# Reading substitutions at an antibody–XerC interface

The starting design is an antibody Fv that sits across helices and a short loop in the core-binding domain of XerC, a putative tyrosine recombinase from Pseudomonas syringae.

Target: MTLPELTQEYILTHDLRPDTVKIYRAATKAYVNFFGECLACETTHRDMLEWRRSELARISKRSWNTYSSHLRTVYRYAM

Starting design: VH: EVKLVESGGDLVKPGGSLKLSCAASGFTFSNYFMSWVRQTPDKRLEWVATISSSGSKTYYPDSVKGRFTISRDNAKNTLYLQMSSLKSEDTAMYYCARNSPDSVRYFDYWGQGTTVTVSS VL: DIELTQSPSSLTVTAGEKVTMSCKSSQSLLVKLTGTNYLTWYQQKPGQPPKLLIYWASTRASGVPDRFTGSGSGRDFTLTISSVQAEDLAVYYCQNSLSSTLTFGAGTKLELK

Predicted complex (target, then binder):
Amino acid sequence: MTLPELTQEYILTHDLRPDTVKIYRAATKAYVNFFGECLACETTHRDMLEWRRSELARISKRSWNTYSSHLRTVYRYAM
Amino acid sequence: EVKLVESGGDLVKPGGSLKLSCAASGFTFSNYFMSWVRQTPDKRLEWVATISSSGSKTYYPDSVKGRFTISRDNAKNTLYLQMSSLKSEDTAMYYCARNSPDSVRYFDYWGQGTTVTVSS
Amino acid sequence: DIELTQSPSSLTVTAGEKVTMSCKSSQSLLVKLTGTNYLTWYQQKPGQPPKLLIYWASTRASGVPDRFTGSGSGRDFTLTISSVQAEDLAVYYCQNSLSSTLTFGAGTKLELK
Repeated sequence: MTLPELTQEYILTHDLRPDTVKIYRAATKAYVNFFGECLACETTHRDMLEWRRSELARISKRSWNTYSSHLRTVYRYAM
Repeated sequence: EVKLVESGGDLVKPGGSLKLSCAASGFTFSNYFMSWVRQTPDKRLEWVATISSSGSKTYYPDSVKGRFTISRDNAKNTLYLQMSSLKSEDTAMYYCARNSPDSVRYFDYWGQGTTVTVSS
Repeated sequence: DIELTQSPSSLTVTAGEKVTMSCKSSQSLLVKLTGTNYLTWYQQKPGQPPKLLIYWASTRASGVPDRFTGSGSGRDFTLTISSVQAEDLAVYYCQNSLSSTLTFGAGTKLELK
């Protein structure tokens, strides 16, 4: 199951406010833009550190913390 | 100015080994994923290997997995490709390529290439 | 693996003409949740390495002239050159930027009369 599929399933199975749905979609988009689809199923802590380094050249630390928190929630849901 | 210069291409026999190098300049090398992409004599492009910024993760297609090893020396701004068990289908121009800062899935700068010929 | 089929394999045009070339994917490159198509175009002039032209189907890379337009969605993509210039003589490759194995089309060779 890819990260976009996980995110969609999480959204459909939880009663999230529209603004929260937008954040989950934005975090997923940033991830897939950087890693593509297949890296989502094998992402490690080290991959997240490499991605953080790249994203902080483009986005703020606050935005990074928001994206990573939402992605962590989606991955926990899949466990 | 981003510059990537490959070297080490040669004529080798099947079953042989060869190590390619790529000297990088004009950007902070240690911040970028790096890749090798080859162009076969029929002009087709094939992705060969990718390495993460720190060197901690490597990625290969099945066609070279187990035979090729990508590595980097961030202190020397150099990317490497160790090739072994070479086959005639490995004959190609080998390009050093920088993965985009926005995505590891495409290449924003390419070197001039170095030619590898595998022939008996 | 995702296969990309480019057509035509070659074309010959006069400078100033509009050129359109196709890239068709065996699987969708659209991630509907994010609204993005993960297709890349490269230009390779004779004797030169490939150069990034367009990413995410329609975003021009830095320094790419406005005459180059990427379009399409899902499995069907188009590169258009609105008025071909002499320096546009090249082979154009599309690339799957979505899946774990990065794959390229066979290229479309653009020649001038």

Numbering is sequential along each chain. Binder residues carry HC (heavy chain) or LC (light chain), and unlabelled residues are the target's. All structures and effects are computed, with no experiment to confirm them.

HC CDR1 and CDR2 face Arg46, Asp47, Glu50 and Arg53, while HC CDR3 lies along Asn33 to Gly36. The LC loops reach from Pro4 to Glu37.

## HC S54F + LC L98R

What happens with an aromatic ring beside Glu50 and a positive charge beside Glu37?

Prediction: The pair is tolerated, without gain, and is not kept. HC Phe54 trades serine's hydrogen bonding to Glu50 for packing against Glu50 and Arg53. LC Arg98 swaps a backbone hydrogen bond to Glu37 for a salt bridge. The exchanges may cancel.

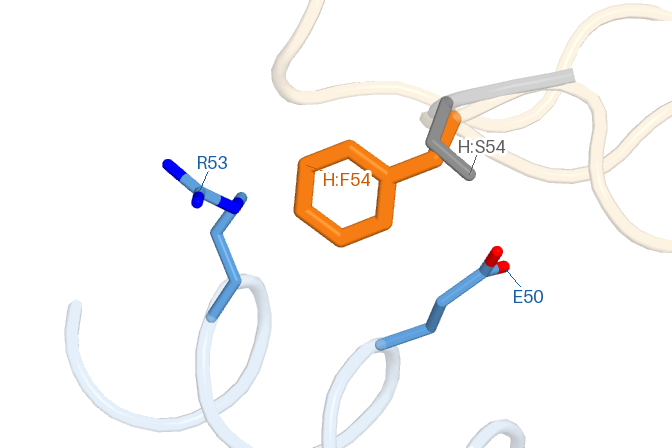
HC S54F beside Glu50 and Arg53, with the old side chain gray, the new one orange and target residues blue. The close-ups each come from a single predicted structure, whose polar contacts are dashed; the text follows the consensus of the predictions, so the two can differ.

## HC D102L + HC V104L + LC T36V

Does more hydrophobic surface help?

Prediction: Predicted affinity holds level, and the starting design stays. HC Leu102 rests against Arg58, which aspartate only grazed, but HC Leu104 merely repeats valine's contacts with Phe34 and Phe35. LC position 36 remains peripheral.

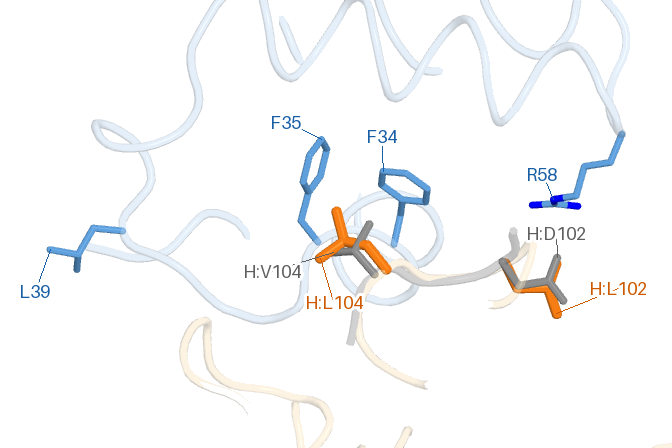
HC V104L and D102L with Phe34, Phe35, Leu39 and Arg58.

## HC K57V

What follows when valine replaces this CDR2 lysine?

Prediction: Predicted binding is stronger, and this becomes the best design so far. The salt bridge to Asp47 gives way to packing against Arg46. Valine may suit arginine's aliphatic stretch while removing a positive charge from its neighborhood.

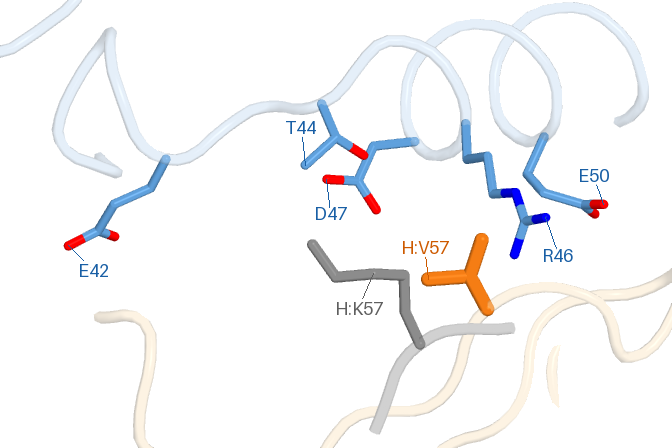
HC K57V with Glu42, Thr44, Arg46, Asp47 and Glu50.

## HC P101L + HC D102E + HC V104P

What if CDR3 loses one proline, acquires another and lengthens its acid?

Prediction: The mutant is a predicted gain, and all three substitutions carry forward. HC Leu101 packs against Arg58 where proline made a backbone hydrogen bond, and HC Glu102 loses aspartate's salt bridge to Arg58. HC Pro104, lacking an amide hydrogen, gives up backbone bonding to Phe34 but still leans on it. Better loop shape may outweigh the lost polar contacts, though no single substitution can be credited.

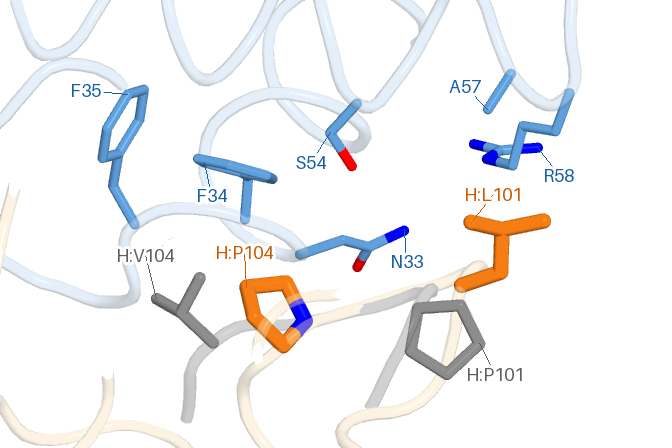
HC P101L and V104P with Asn33 to Phe35, Ser54, Ala57 and Arg58.

## HC S54W + LC T34Q

How do larger side chains fare in both chains at once?

Prediction: Predicted affinity falls sharply, so the pair is dropped. LC Gln34 keeps threonine's contact with Lys29 and adds Val32 and the Thr28 backbone. HC Trp54 still touches Arg53 but loses hydrogen bonding to Glu50. That may contribute, although the earlier phenylalanine mutant tolerated the same loss.

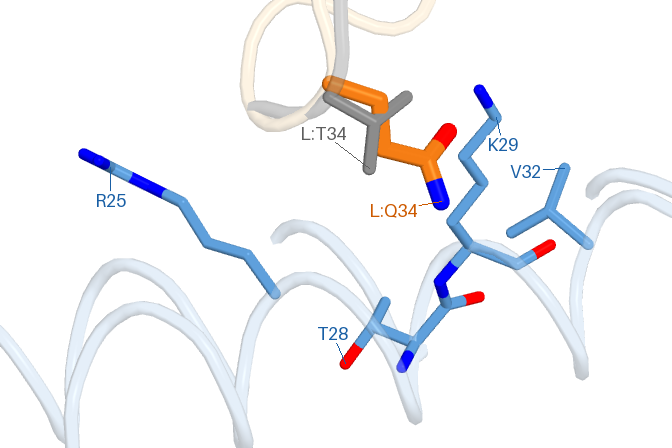
LC T34Q with Arg25, Thr28, Lys29 and Val32.

## HC V57L + LC Y38N

What about a longer aliphatic residue and a shorter polar one?

Prediction: The effect is predicted to be strongly negative, and neither is kept. HC Leu57 adds Asp47 to valine's contacts with Arg46 and Glu50. LC Asn38 hardly reaches Asn33, whereas tyrosine hydrogen-bonded to it and covered Val32, making this the likelier cause.

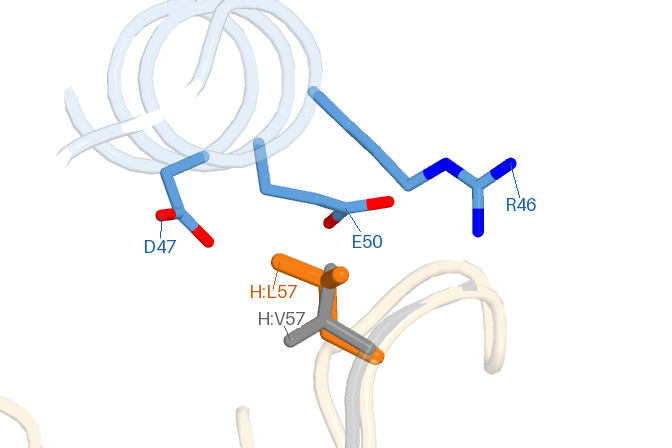
HC V57L with Arg46, Asp47 and Glu50.

## HC R105W

Can tryptophan stand in for this CDR3 arginine?

Prediction: The substitution is predicted to be severely damaging and is discarded. HC Arg105 lies along Asn33 to Gly36 and hydrogen-bonds to the Phe35 backbone, which a rigid indole probably cannot reproduce. The mutant has no reliable modelled placement.

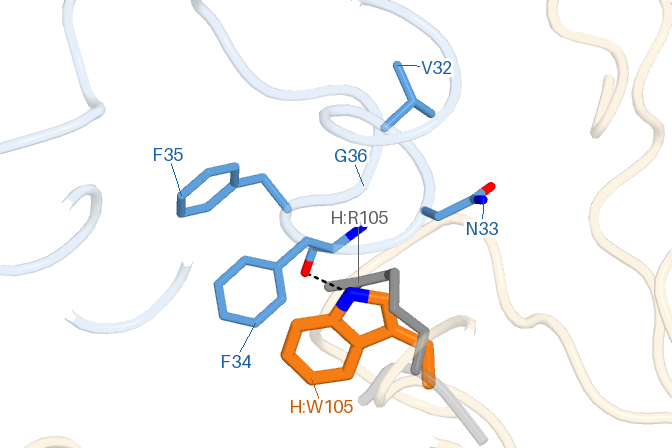
HC R105W with Val32 to Gly36.

## LC L102F

What does an aromatic ring do in LC CDR3?

Prediction: The predicted effect is neutral, and the best design so far stands. Neither leucine nor phenylalanine touches the target consistently, which plausibly explains the indifference.

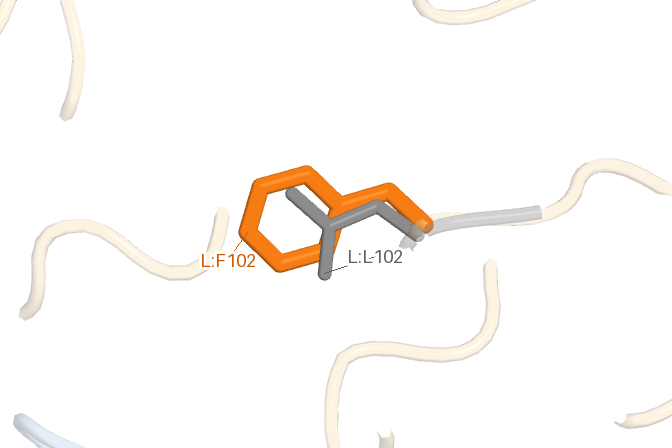
LC L102F, with no target residue close enough to draw.

## HC S56D + LC T101P

How does a new acid in HC CDR2 combine with a proline in LC CDR3?

Prediction: Both are predicted to be tolerated, but neither is adopted. HC Ser56 touched Arg46 and hydrogen-bonded to Glu50, while aspartate puts like charges together. A new salt bridge from HC Glu102 to Arg58 may compensate. LC position 101 makes no lasting contact either way.

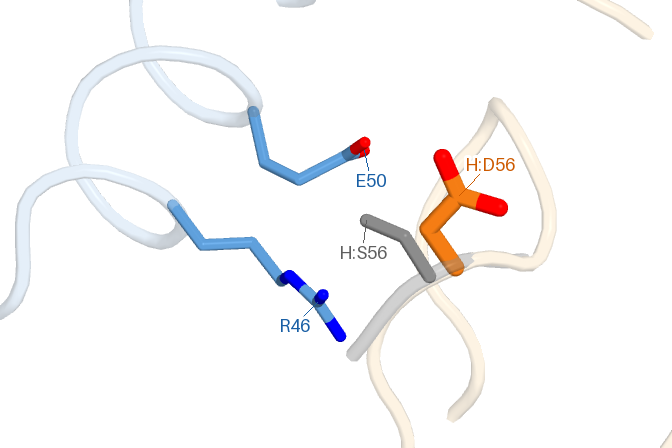
HC S56D with Arg46 and Glu50.

## LC Y38R

Can arginine do this tyrosine's job?

Prediction: A large predicted loss rules it out. Tyrosine's ring covers Val32 and Asn33 while it hydrogen-bonds to the latter. A flexible, charged chain presumably fits that patch poorly, and the modelled complex becomes uncertain.

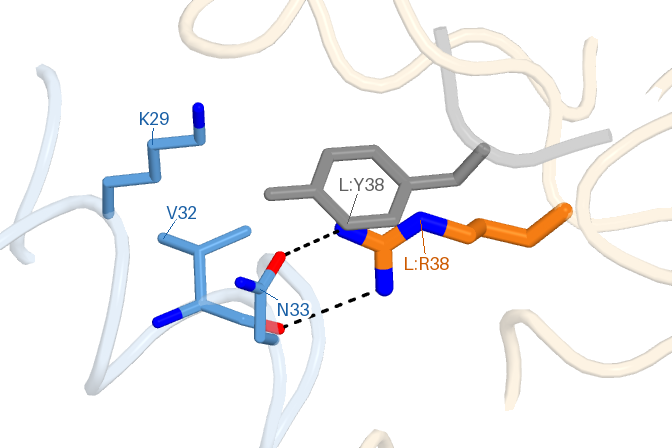
LC Y38R with Lys29, Val32 and Asn33.

## HC S30Y + HC S56D

What if the same aspartate comes with a CDR1 tyrosine?

Prediction: Predicted binding is essentially unchanged, and the mutant is set aside. HC position 30 bonds to Arg53 through its backbone, which tyrosine preserves. HC Asp56 now forms a salt bridge with Arg46, perhaps offset by repulsion from Glu50.

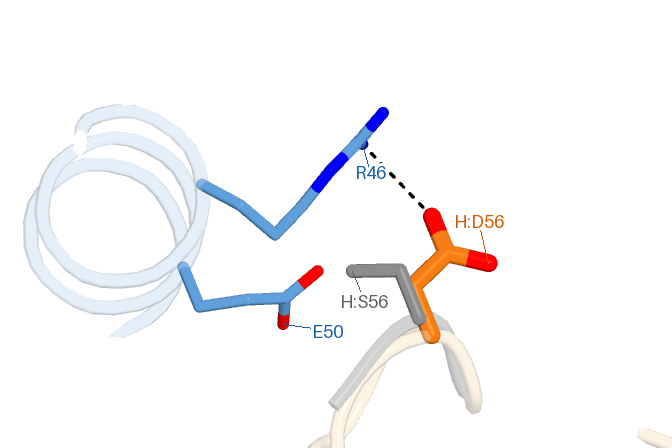
HC S56D between Arg46 and Glu50.

## HC F33L + HC S53G

What comes of shrinking two HC side chains?

Prediction: Predicted affinity rises substantially, giving a new best design so far. HC Leu33 meets Phe34 as phenylalanine did, and HC Gly53 gives up serine's hydrogen bond to Arg53. Elsewhere, HC Leu101 reaches Ala57 and LC Trp56 reaches Lys29. Less bulk may let the Fv settle better, but the contacts alone do not explain so large a gain.

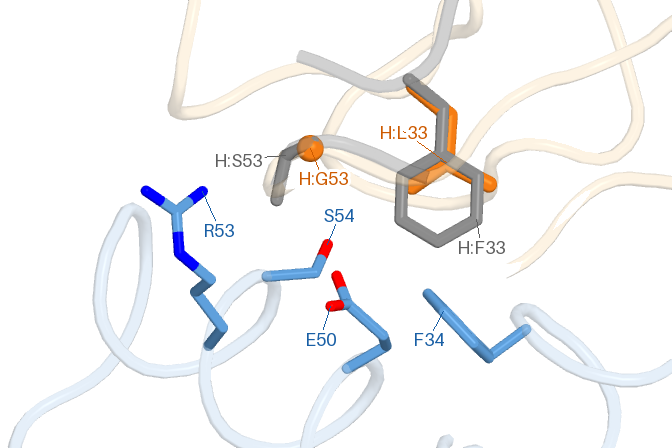
HC F33L and S53G with Phe34, Glu50, Arg53 and Ser54.

## HC L33F + HC S54I

What if phenylalanine returns alongside an isoleucine?

Prediction: Predicted binding is much weaker, so both are rejected. HC Phe33 still meets Phe34, while HC Ile54 replaces hydrogen bonding to Glu50 with packing. LC Trp56 loses Lys29. Either substitution could be responsible.

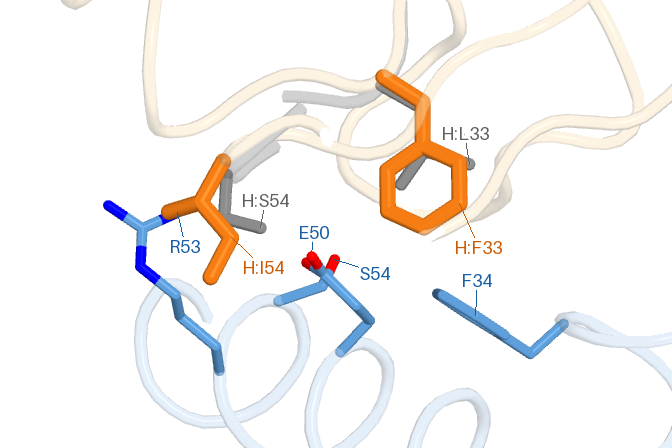
HC S54I and L33F with Phe34, Glu50, Arg53 and Ser54.

## HC S54K + LC V31Y

How do a lysine near Glu50 and a tyrosine near Pro4 fare?

Prediction: The pair brings a steep predicted loss and is not retained. Previously, HC Ser54 bonded to Glu50 and LC Val31 touched Pro4. Larger replacements may crowd either site, but the modelled placement is too uncertain to tell.

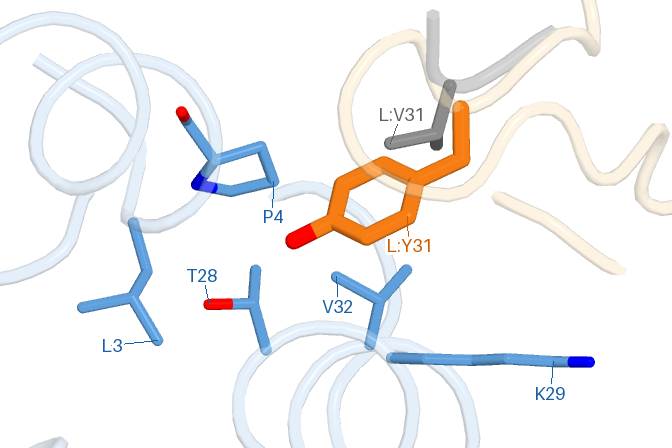
LC V31Y, laid onto the earlier design's pose, with Leu3, Pro4, Thr28, Lys29 and Val32.

## LC Y38L + LC L98G

What happens when two LC contact residues get smaller?

Prediction: The predicted effect is heavily negative, and the best design so far remains. No dependable complex emerges. Leucine cannot supply tyrosine's hydrogen bond to Asn33, and glycine removes the side chain beside Glu37, so both may contribute.

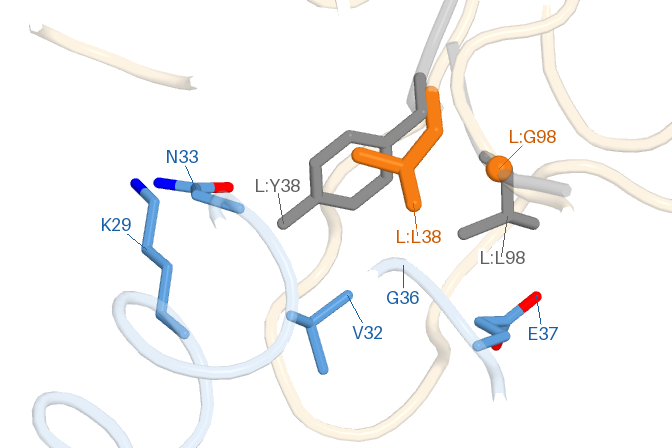
LC Y38L and L98G with Lys29, Val32, Asn33, Gly36 and Glu37.

## The final design

The overall best carries HC F33L + S53G + K57V + P101L + D102E + V104P, with the LC unchanged. Its interface is confidently modelled, and predicted binding is far stronger than at the start.

Final design: VH: EVKLVESGGDLVKPGGSLKLSCAASGFTFSNYLMSWVRQTPDKRLEWVATISGSGSVTYYPDSVKGRFTISRDNAKNTLYLQMSSLKSEDTAMYYCARNSLESPRYFDYWGQGTTVTVSS VL: DIELTQSPSSLTVTAGEKVTMSCKSSQSLLVKLTGTNYLTWYQQKPGQPPKLLIYWASTRASGVPDRFTGSGSGRDFTLTISSVQAEDLAVYYCQNSLSSTLTFGAGTKLELK

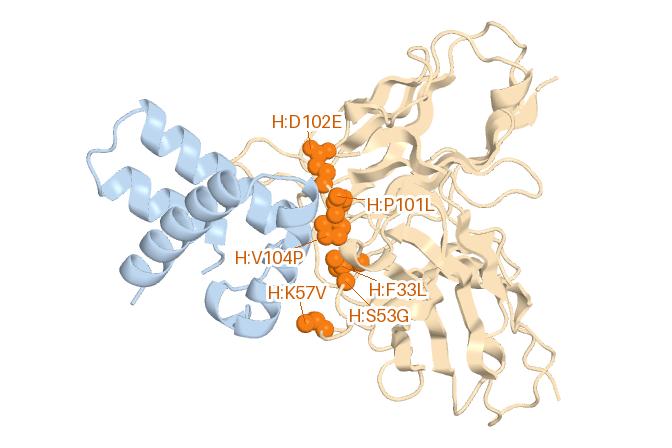
The final complex, with the target pale blue, the binder pale orange and changed side chains as orange spheres.

## What this target wants

Around Val32 to Gly36, the predictions favor keeping LC Tyr38 and HC Arg105, each combining packing with hydrogen bonding. Near Glu50 they favor small hydroxyl residues at HC positions 52, 54 and 56, and against Arg46 a valine at HC position 57.

HC Leu33 with Gly53, and HC Leu101 with Glu102 and Pro104, are favored as groups, placing nonpolar side chains against Phe34, Ala57 and Arg58. LC Leu33, Trp56 and Leu98 also support the modelled interface, though their individual importance is untested.

The predictions argue against replacing LC Tyr38 or putting tryptophan at HC position 105. Bulk at HC position 54 looks risky, although it was never tested alone and phenylalanine was tolerated. New salt bridges bring no evident predicted benefit in these mutants.